# Side-chain replacements in a nanobody against YbeY

The target is endoribonuclease YbeY from Gloeobacterales.

Target sequence: MARAYRLGEDLGTGAKCVKFLINLASTPSMAVVPTAVELCIQAAVDDPVGEARWQSWFDQWLLELQSAGAVELTLRLTDDAEIRRLNARFRGVDAPTDVLSFEFEADDTQALIAEEPLYLGDIVVSVPTATRQAREFGHTLEVELAWLAVHGLLHLLGWDHPDEQSWRAMVTQQARLLKGVNVVYDWPSVYPVG

Starting nanobody, numbered sequentially along the chain: QVQLQQSGGGLVQAGGSLRLSCAASGRPLWKFNMGWFRQAPGKEREFVGGIRLLINSTTYADSVRGRFTISRDDAKATVYLQMNSLKPEDTAVYYCATGAPSKGLTSAESYSIWGQGTQVTVSS

Predicted complex (target, then binder):
Amino acid sequence: MARAYRLGEDLGTGAKCVKFLINLASTPSMAVVPTAVELCIQAAVDDPVGEARWQSWFDQWLLELQSAGAVELTLRLTDDAEIRRLNARFRGVDAPTDVLSFEFEADDTQALIAEEPLYLGDIVVSVPTATRQAREFGHTLEVELAWLAVHGLLHLLGWDHPDEQSWRAMVTQQARLLKGVNVVYDWPSVYPVG
Amino acid sequence: QVQLQQSGGGLVQAGGSLRLSCAASGRPLWKFNMGWFRQAPGKEREFVGGIRLLINSTTYADSVRGRFTISRDDAKATVYLQMNSLKPEDTAVYYCATGAPSKGLTSAESYSIWGQGTQVTVSS
């Protein structure tokens, strides 16, 4: 699983992003949460999850993390060639990887208006690599994509895994967040200890 | 332009309590991290505790865990460090600082804006 990178770059492709501040039109039985995720999805390849489900997942994840305000981020679904170029450029590793995160580093002059979303950064996922990993690990592509996306989200929020204890804490949190959207990821089978 | 105003330090006997305040005027708290550091004479500045205000997640140095607690009041744009069961070894200048939400909490390099510091002295 790729490490997060600190990059204040927008990976835009010229496509307009869909922005949702607070969705009060959720199902009538759901509590309205004041936090919202403005998710920009850039699909350079086919997206088997779909925009509505991605939005629903990120909304739920930020709700479970008890986000104090609205956030914005970009999820880019891409191929091995592009993520390899990014991996080489920013990590010095000339190989594909499954996910890269590029944290947005606001300086002291960034907008401080409470109503504006906080831009977290970019998550870039290789769908071909995720497809191969899903097959190897024995679950669906959607399960693998959810795992990689939530891993990227935690990196954008400042989580890291430099040792075994922090790794266990992070994957435990990832599994909890996935369970909140009815996705079970058996990470001990995928990443056995020892 | 943005400043952190600290208050609440002073002299206290061992076993006592103090609460430090760090007011971040002109900034919504939830858009950044806040950390507390301390520096005793002749020693390096060390991490005490920090909070990711976006998700209300705290981390503490082992030396203060269980004795110090970070809290917040968003209406006052203020973060607090409640220090209980104080020891002479806690004597230091305490600093608050802010950093970007994507940064780690424990390294001073993760923080760009620092408060002026406040002296805490714990007598035996």

All structures and binding effects here are computed and would need confirming by experiment.

## W30V

The starting design is the first template. Its W30, in CDR1, packs against target A68, G69, A70 and L118. The prediction for W30V is strongly affinity-reducing. The mutant has no reliable pose, and valine is probably too small to cover the surface that the indole spans.

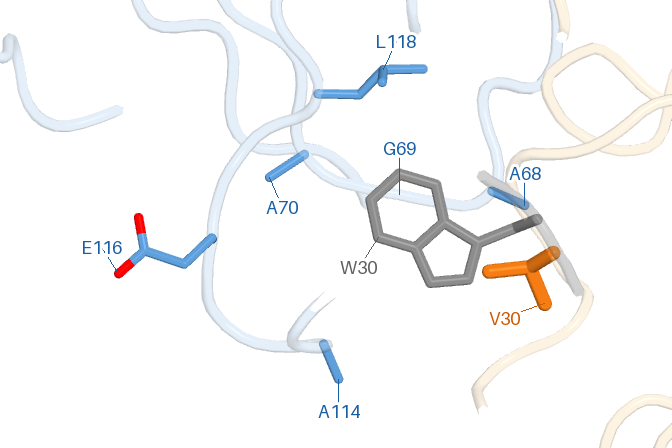
W30V near target A68, G69, A70 and L118, with the old side chain gray, the new one orange and target residues blue. The close-ups each come from a single predicted structure, whose polar contacts are dashed; the text counts only contacts that most of the models share.

## S102H

Binder S102, in CDR3, rests against target E103. With S102H, predicted binding holds. Histidine keeps that contact and adds packing and a hydrogen bond with target E105, while binder R27 gains a bond to the target D108 backbone. These additions bring no clear benefit, and the template is unchanged.

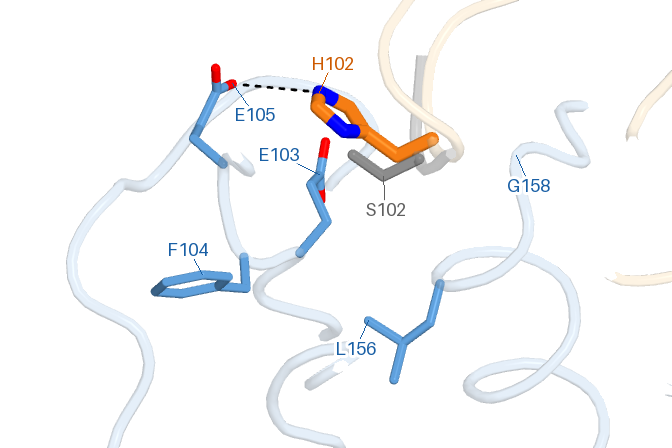
S102H beside target E103, F104 and E105.

## F32Y

Binder F32, in CDR1, has no steady target contact. The modelled interface after F32Y is plausibly as stable as before. Tyrosine touches target L112, but its hydroxyl finds no hydrogen-bond partner on the target, which may explain the indifference. F32 stays.

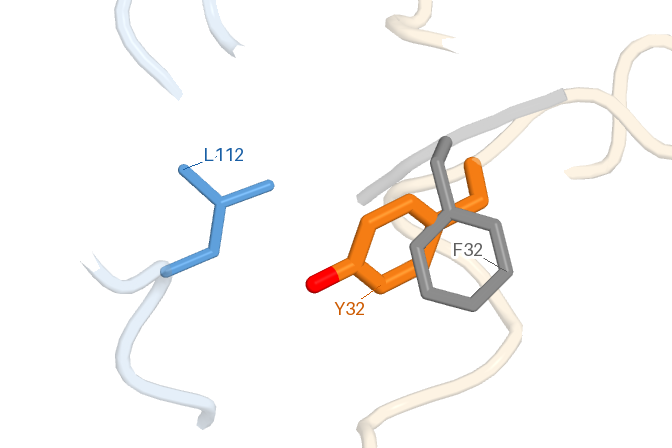
F32Y beside target L112.

## A100Q

Binder A100, in CDR3, also lacks a steady contact. The A100Q mutant is expected to gain affinity and becomes the template. Glutamine packs against target E105 and hydrogen-bonds to the A106 backbone, so its length and amide appear to suit this acidic loop. The bond from binder R27 to target D108 appears again.

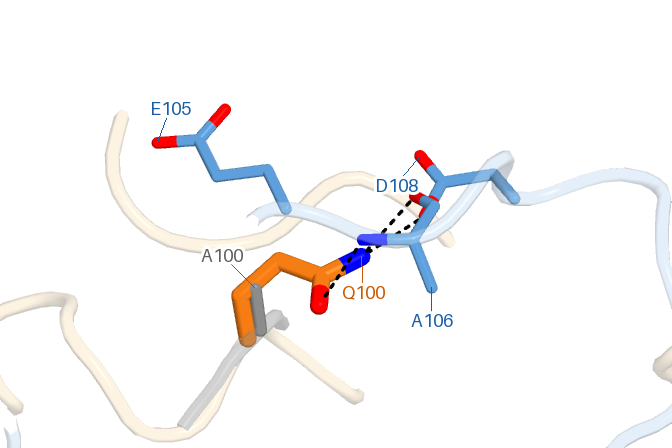
A100Q with target E105, A106 and D108.

## I55W

Binder I55, in CDR2, packs against L65 of a target helix. Where I55W is made, predicted affinity falls steeply. No dependable pose emerges. Tryptophan remains hydrophobic, so the likelier problem is the shape of its broad double ring.

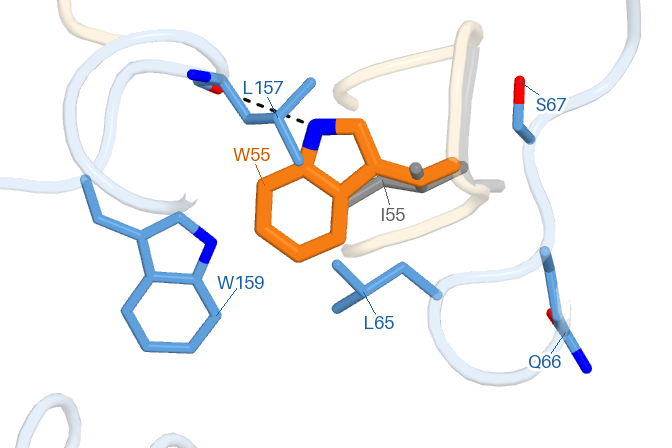
I55W near target L65, L157 and W159.

## I55D

This replacement puts aspartate at the same contact with target L65. In the model, I55D seems highly unfavorable to binding. The pose is again uncertain, plausibly because a short, charged side chain is a poor partner for leucine. I55 stays.

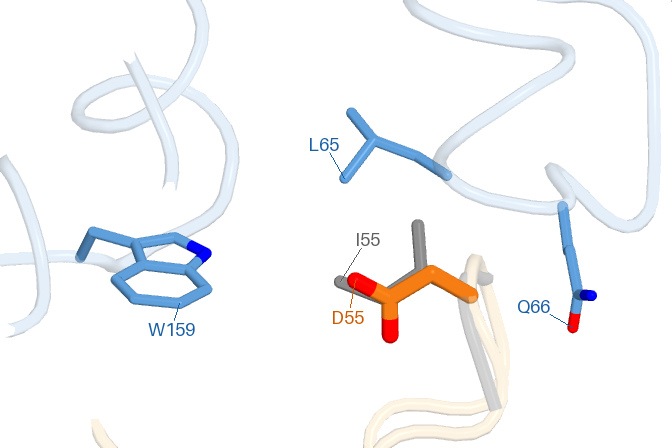
I55D overlaid on the template's pose, near target L65, Q66 and W159.

## L54R

Binder L54, in CDR2, packs against target V71 and forms a backbone-to-backbone hydrogen bond with A68. The prediction for L54R is sharply affinity-reducing. The mutant cannot be placed with confidence. Arginine probably brings too much length and charge to a nonpolar site, and the template keeps leucine.

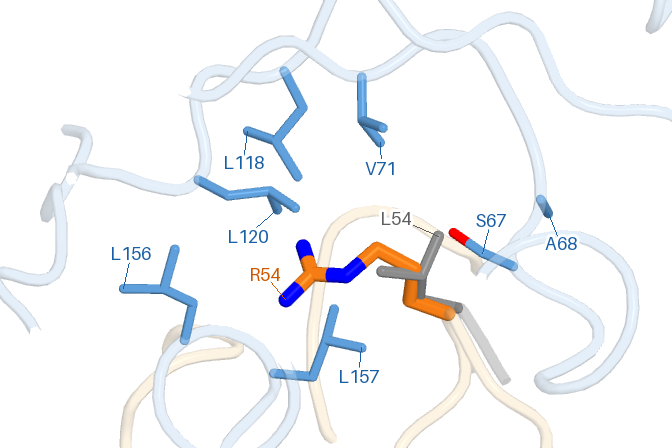
L54R among target A68, V71, L118 and L157.

## L54H, P101F and S102T

Binder L54 contacts target A68 and V71, while P101 in CDR3 only grazes L118 and L156 to G158. Binder S102 touches target E103 and, in this template, bonds through its backbone to target R3. With L54H, P101F and S102T together, computed binding worsens greatly, and none is retained.

H54 keeps the A68 bond but trades V71 for L118 and L157, bonding to the latter's backbone. F101 packs against L118 and L120, and T102 keeps only E103. Binder R52 loses its bond to target L157, and Q100 its packing on E105. The new rings may crowd the site, but no single replacement can be blamed.

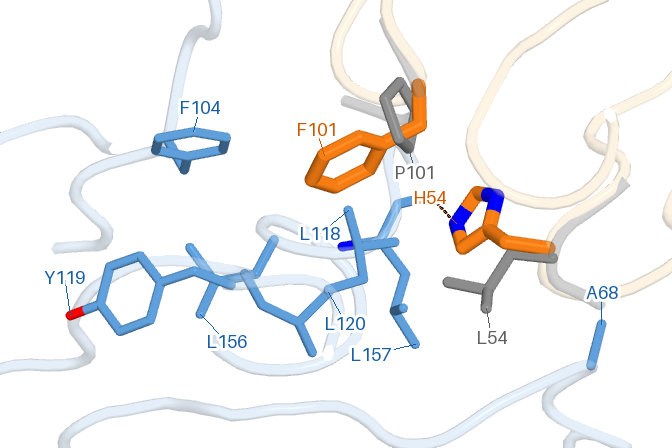
L54H and P101F near target A68, L118, L120 and L157.

## G26S, W30T and L54F

Binder G26, in CDR1, brushes target L112, while W30 covers A68, G69 and L118, and L54 meets A68 and V71. The modelled interface after G26S, W30T and L54F is plausibly far less stable, so the template stands. No reliable pose is found. Losing tryptophan could suffice, given W30V, but the effects are not separated.

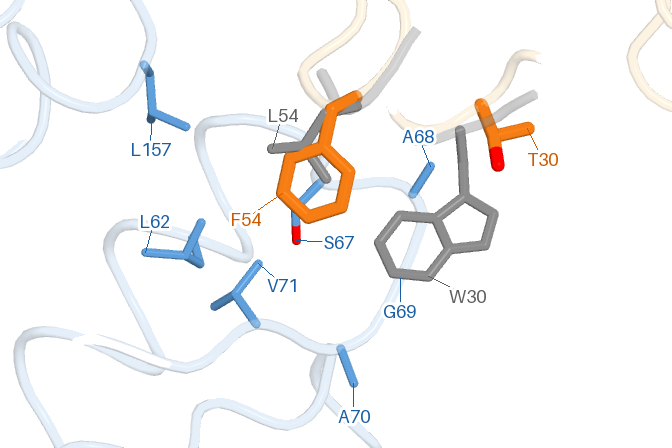
L54F and W30T near target A68, G69, A70 and V71.

## S102G

This replacement removes the binder side chain lying against target E103. The S102G mutant is expected to keep the template's affinity. Glycine only skims E103 and H155 to G158, suggesting that the serine side chain contributes little. The replacement is not carried forward.

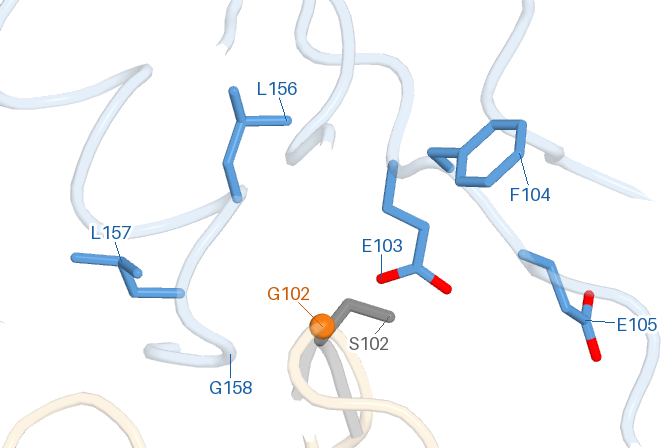
S102G near target E103 and L156 to G158.

## P101V

Binder P101 lies loosely against target L118 and L156 to G158. Where P101V is made, predicted affinity climbs, and the mutant becomes the template. Valine packs against L118 and L157, probably filling the space between these leucines better than proline. The gain comes despite the loss of a contact that binder F32 makes with target L112 in the A100Q design.

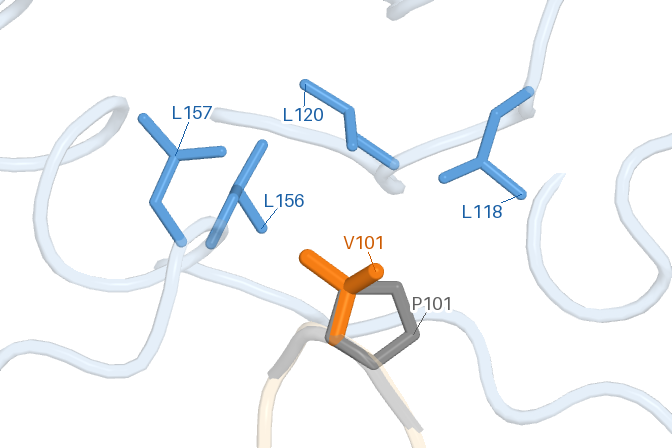
P101V among target L118, L120, L156 and L157.

## R52T

Binder R52, in CDR2, hydrogen-bonds to the backbone of target L157 and G158 and packs against G158. In the model, R52T seems unfavorable to binding. Threonine scarcely reaches L157 and is apparently too short to bond with the backbone at this helix end. R52 stays.

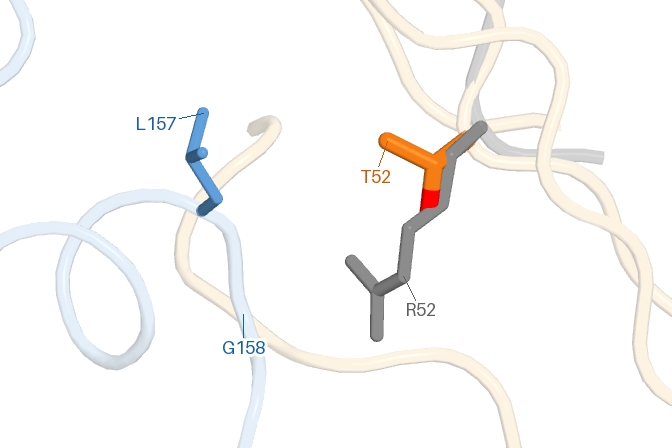
R52T near target L157 and G158.

## S102E

Binder S102 still rests against target E103. The prediction for S102E is strongly affinity-reducing. The mutant has no trustworthy pose. Since histidine and glycine are both tolerated, repulsion from target E103 and E105 is a likelier cause than size.

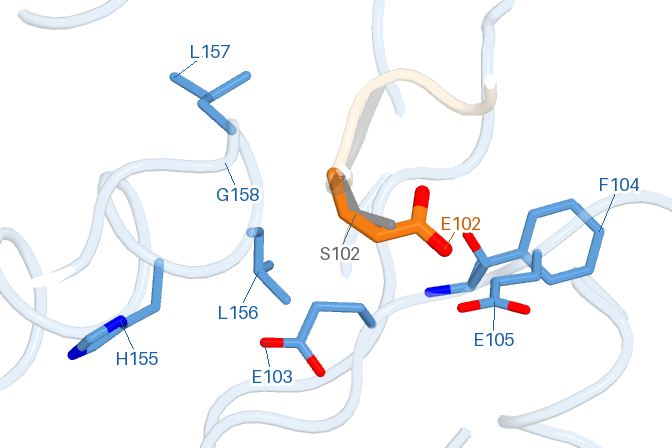
S102E overlaid on the template's pose, near target E103, F104 and E105.

## K31R, I55Y and S102H

Binder K31, in CDR1, packs against target L112 and L118 and bonds to the backbone of I113 and E116. Binder I55 touches target L65, and S102 touches E103. With K31R, I55Y and S102H together, predicted binding improves, and all three enter the template.

R31 keeps the lysine's contacts except the I113 bond, and binder P28 loses target A114. Y55 packs against L65 and L157 and hydrogen-bonds to W159 and the L157 backbone. Its single ring and hydroxyl may fit where tryptophan and aspartate do not. H102 retains E103, packs against E105, and bonds to E105 and the F104 backbone. S102H alone is neutral in the starting design, but the credit here cannot be divided.

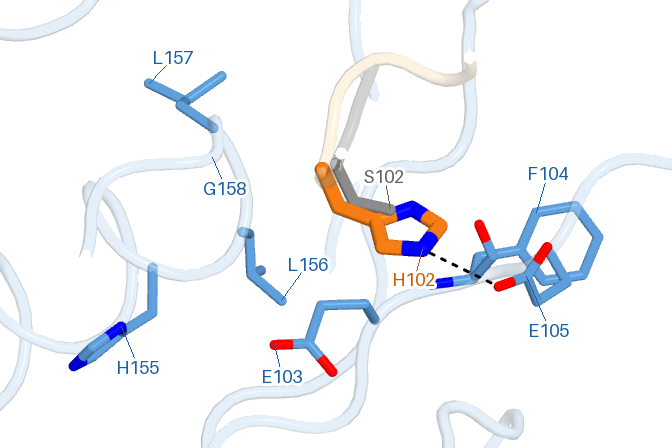
S102H with target E103, F104 and E105.

## R31P

Binder R31 packs against target L112 and L118 and bonds to the E116 backbone. The modelled interface after R31P is plausibly much less stable, and arginine stays. Proline keeps only L118. Binder R27 also loses its bonds to the target D108 and Q110 backbone, and L54 loses V71. Proline cannot donate a hydrogen bond, and its rigid ring may distort CDR1.

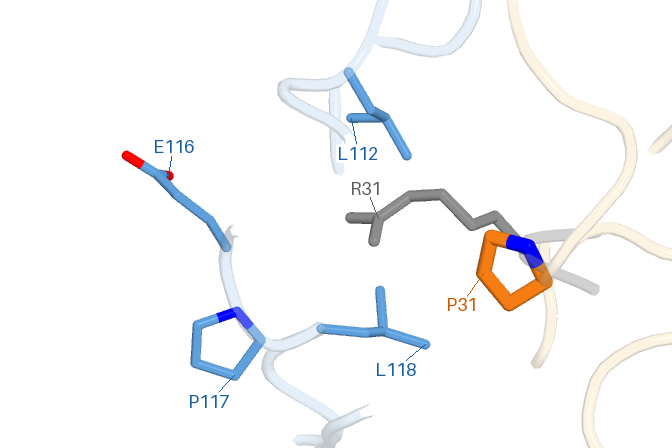
R31P near target L112, E116 and L118.

## R52Y

Binder R52 bonds to the backbone of target L157 and G158 and lies against G158. The R52Y mutant is expected to lose affinity and is not retained. Tyrosine preserves the G158 contacts but loses the L157 bond. Like threonine, it seems unable to match arginine's combination of reach and hydrogen-bond donors.

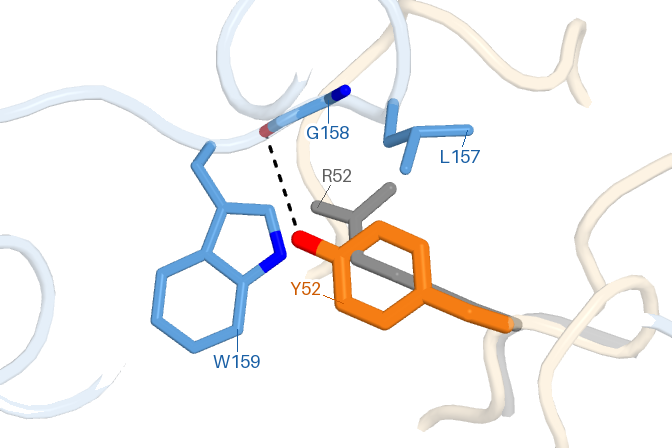
R52Y near target L157, G158 and W159.

## Final design and target preferences

The best design carries K31R, I55Y, A100Q, P101V and S102H. Its interface is modelled with confidence, and its predicted binding is far better than that of the starting nanobody.

Final sequence: QVQLQQSGGGLVQAGGSLRLSCAASGRPLWRFNMGWFRQAPGKEREFVGGIRLLYNSTTYADSVRGRFTISRDDAKATVYLQMNSLKPEDTAVYYCATGQVHKGLTSAESYSIWGQGTQVTVSS

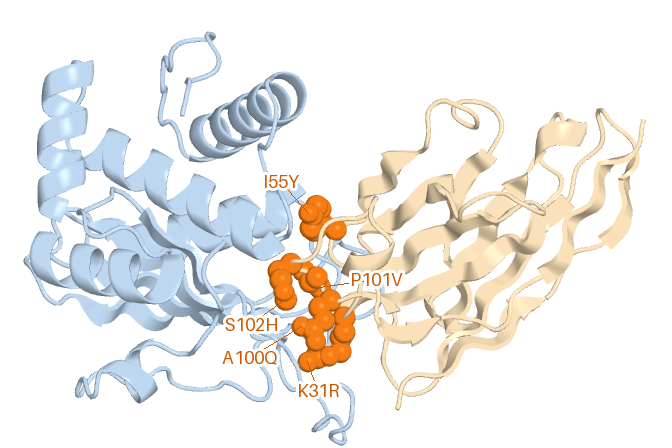
The final complex, with the target pale blue, the binder pale orange and side chains that differ from the start as orange spheres.

On the target's nonpolar surface, the predictions favor a large aromatic at binder position 30 over A68, G69 and L118, leucine at 54 against V71, and valine at 101 between L118 and L157. Around target L157 to W159, they favor arginine at 52 and, as part of a combined change, tyrosine at 55.

Along the target's acidic loop, the favored side chains are hydrogen-bond donors: glutamine at 100 for the A106 backbone, and lysine or arginine at 31 for the E116 backbone. Binder R27 bonds to target D108 and Q110, and K103 forms a salt bridge with E105, although neither is varied here. Position 102 accepts serine, glycine or histidine.

The predictions argue against a small residue at 30, proline at 31, threonine or tyrosine at 52, arginine at 54, tryptophan or aspartate at 55, and negative charge at 102.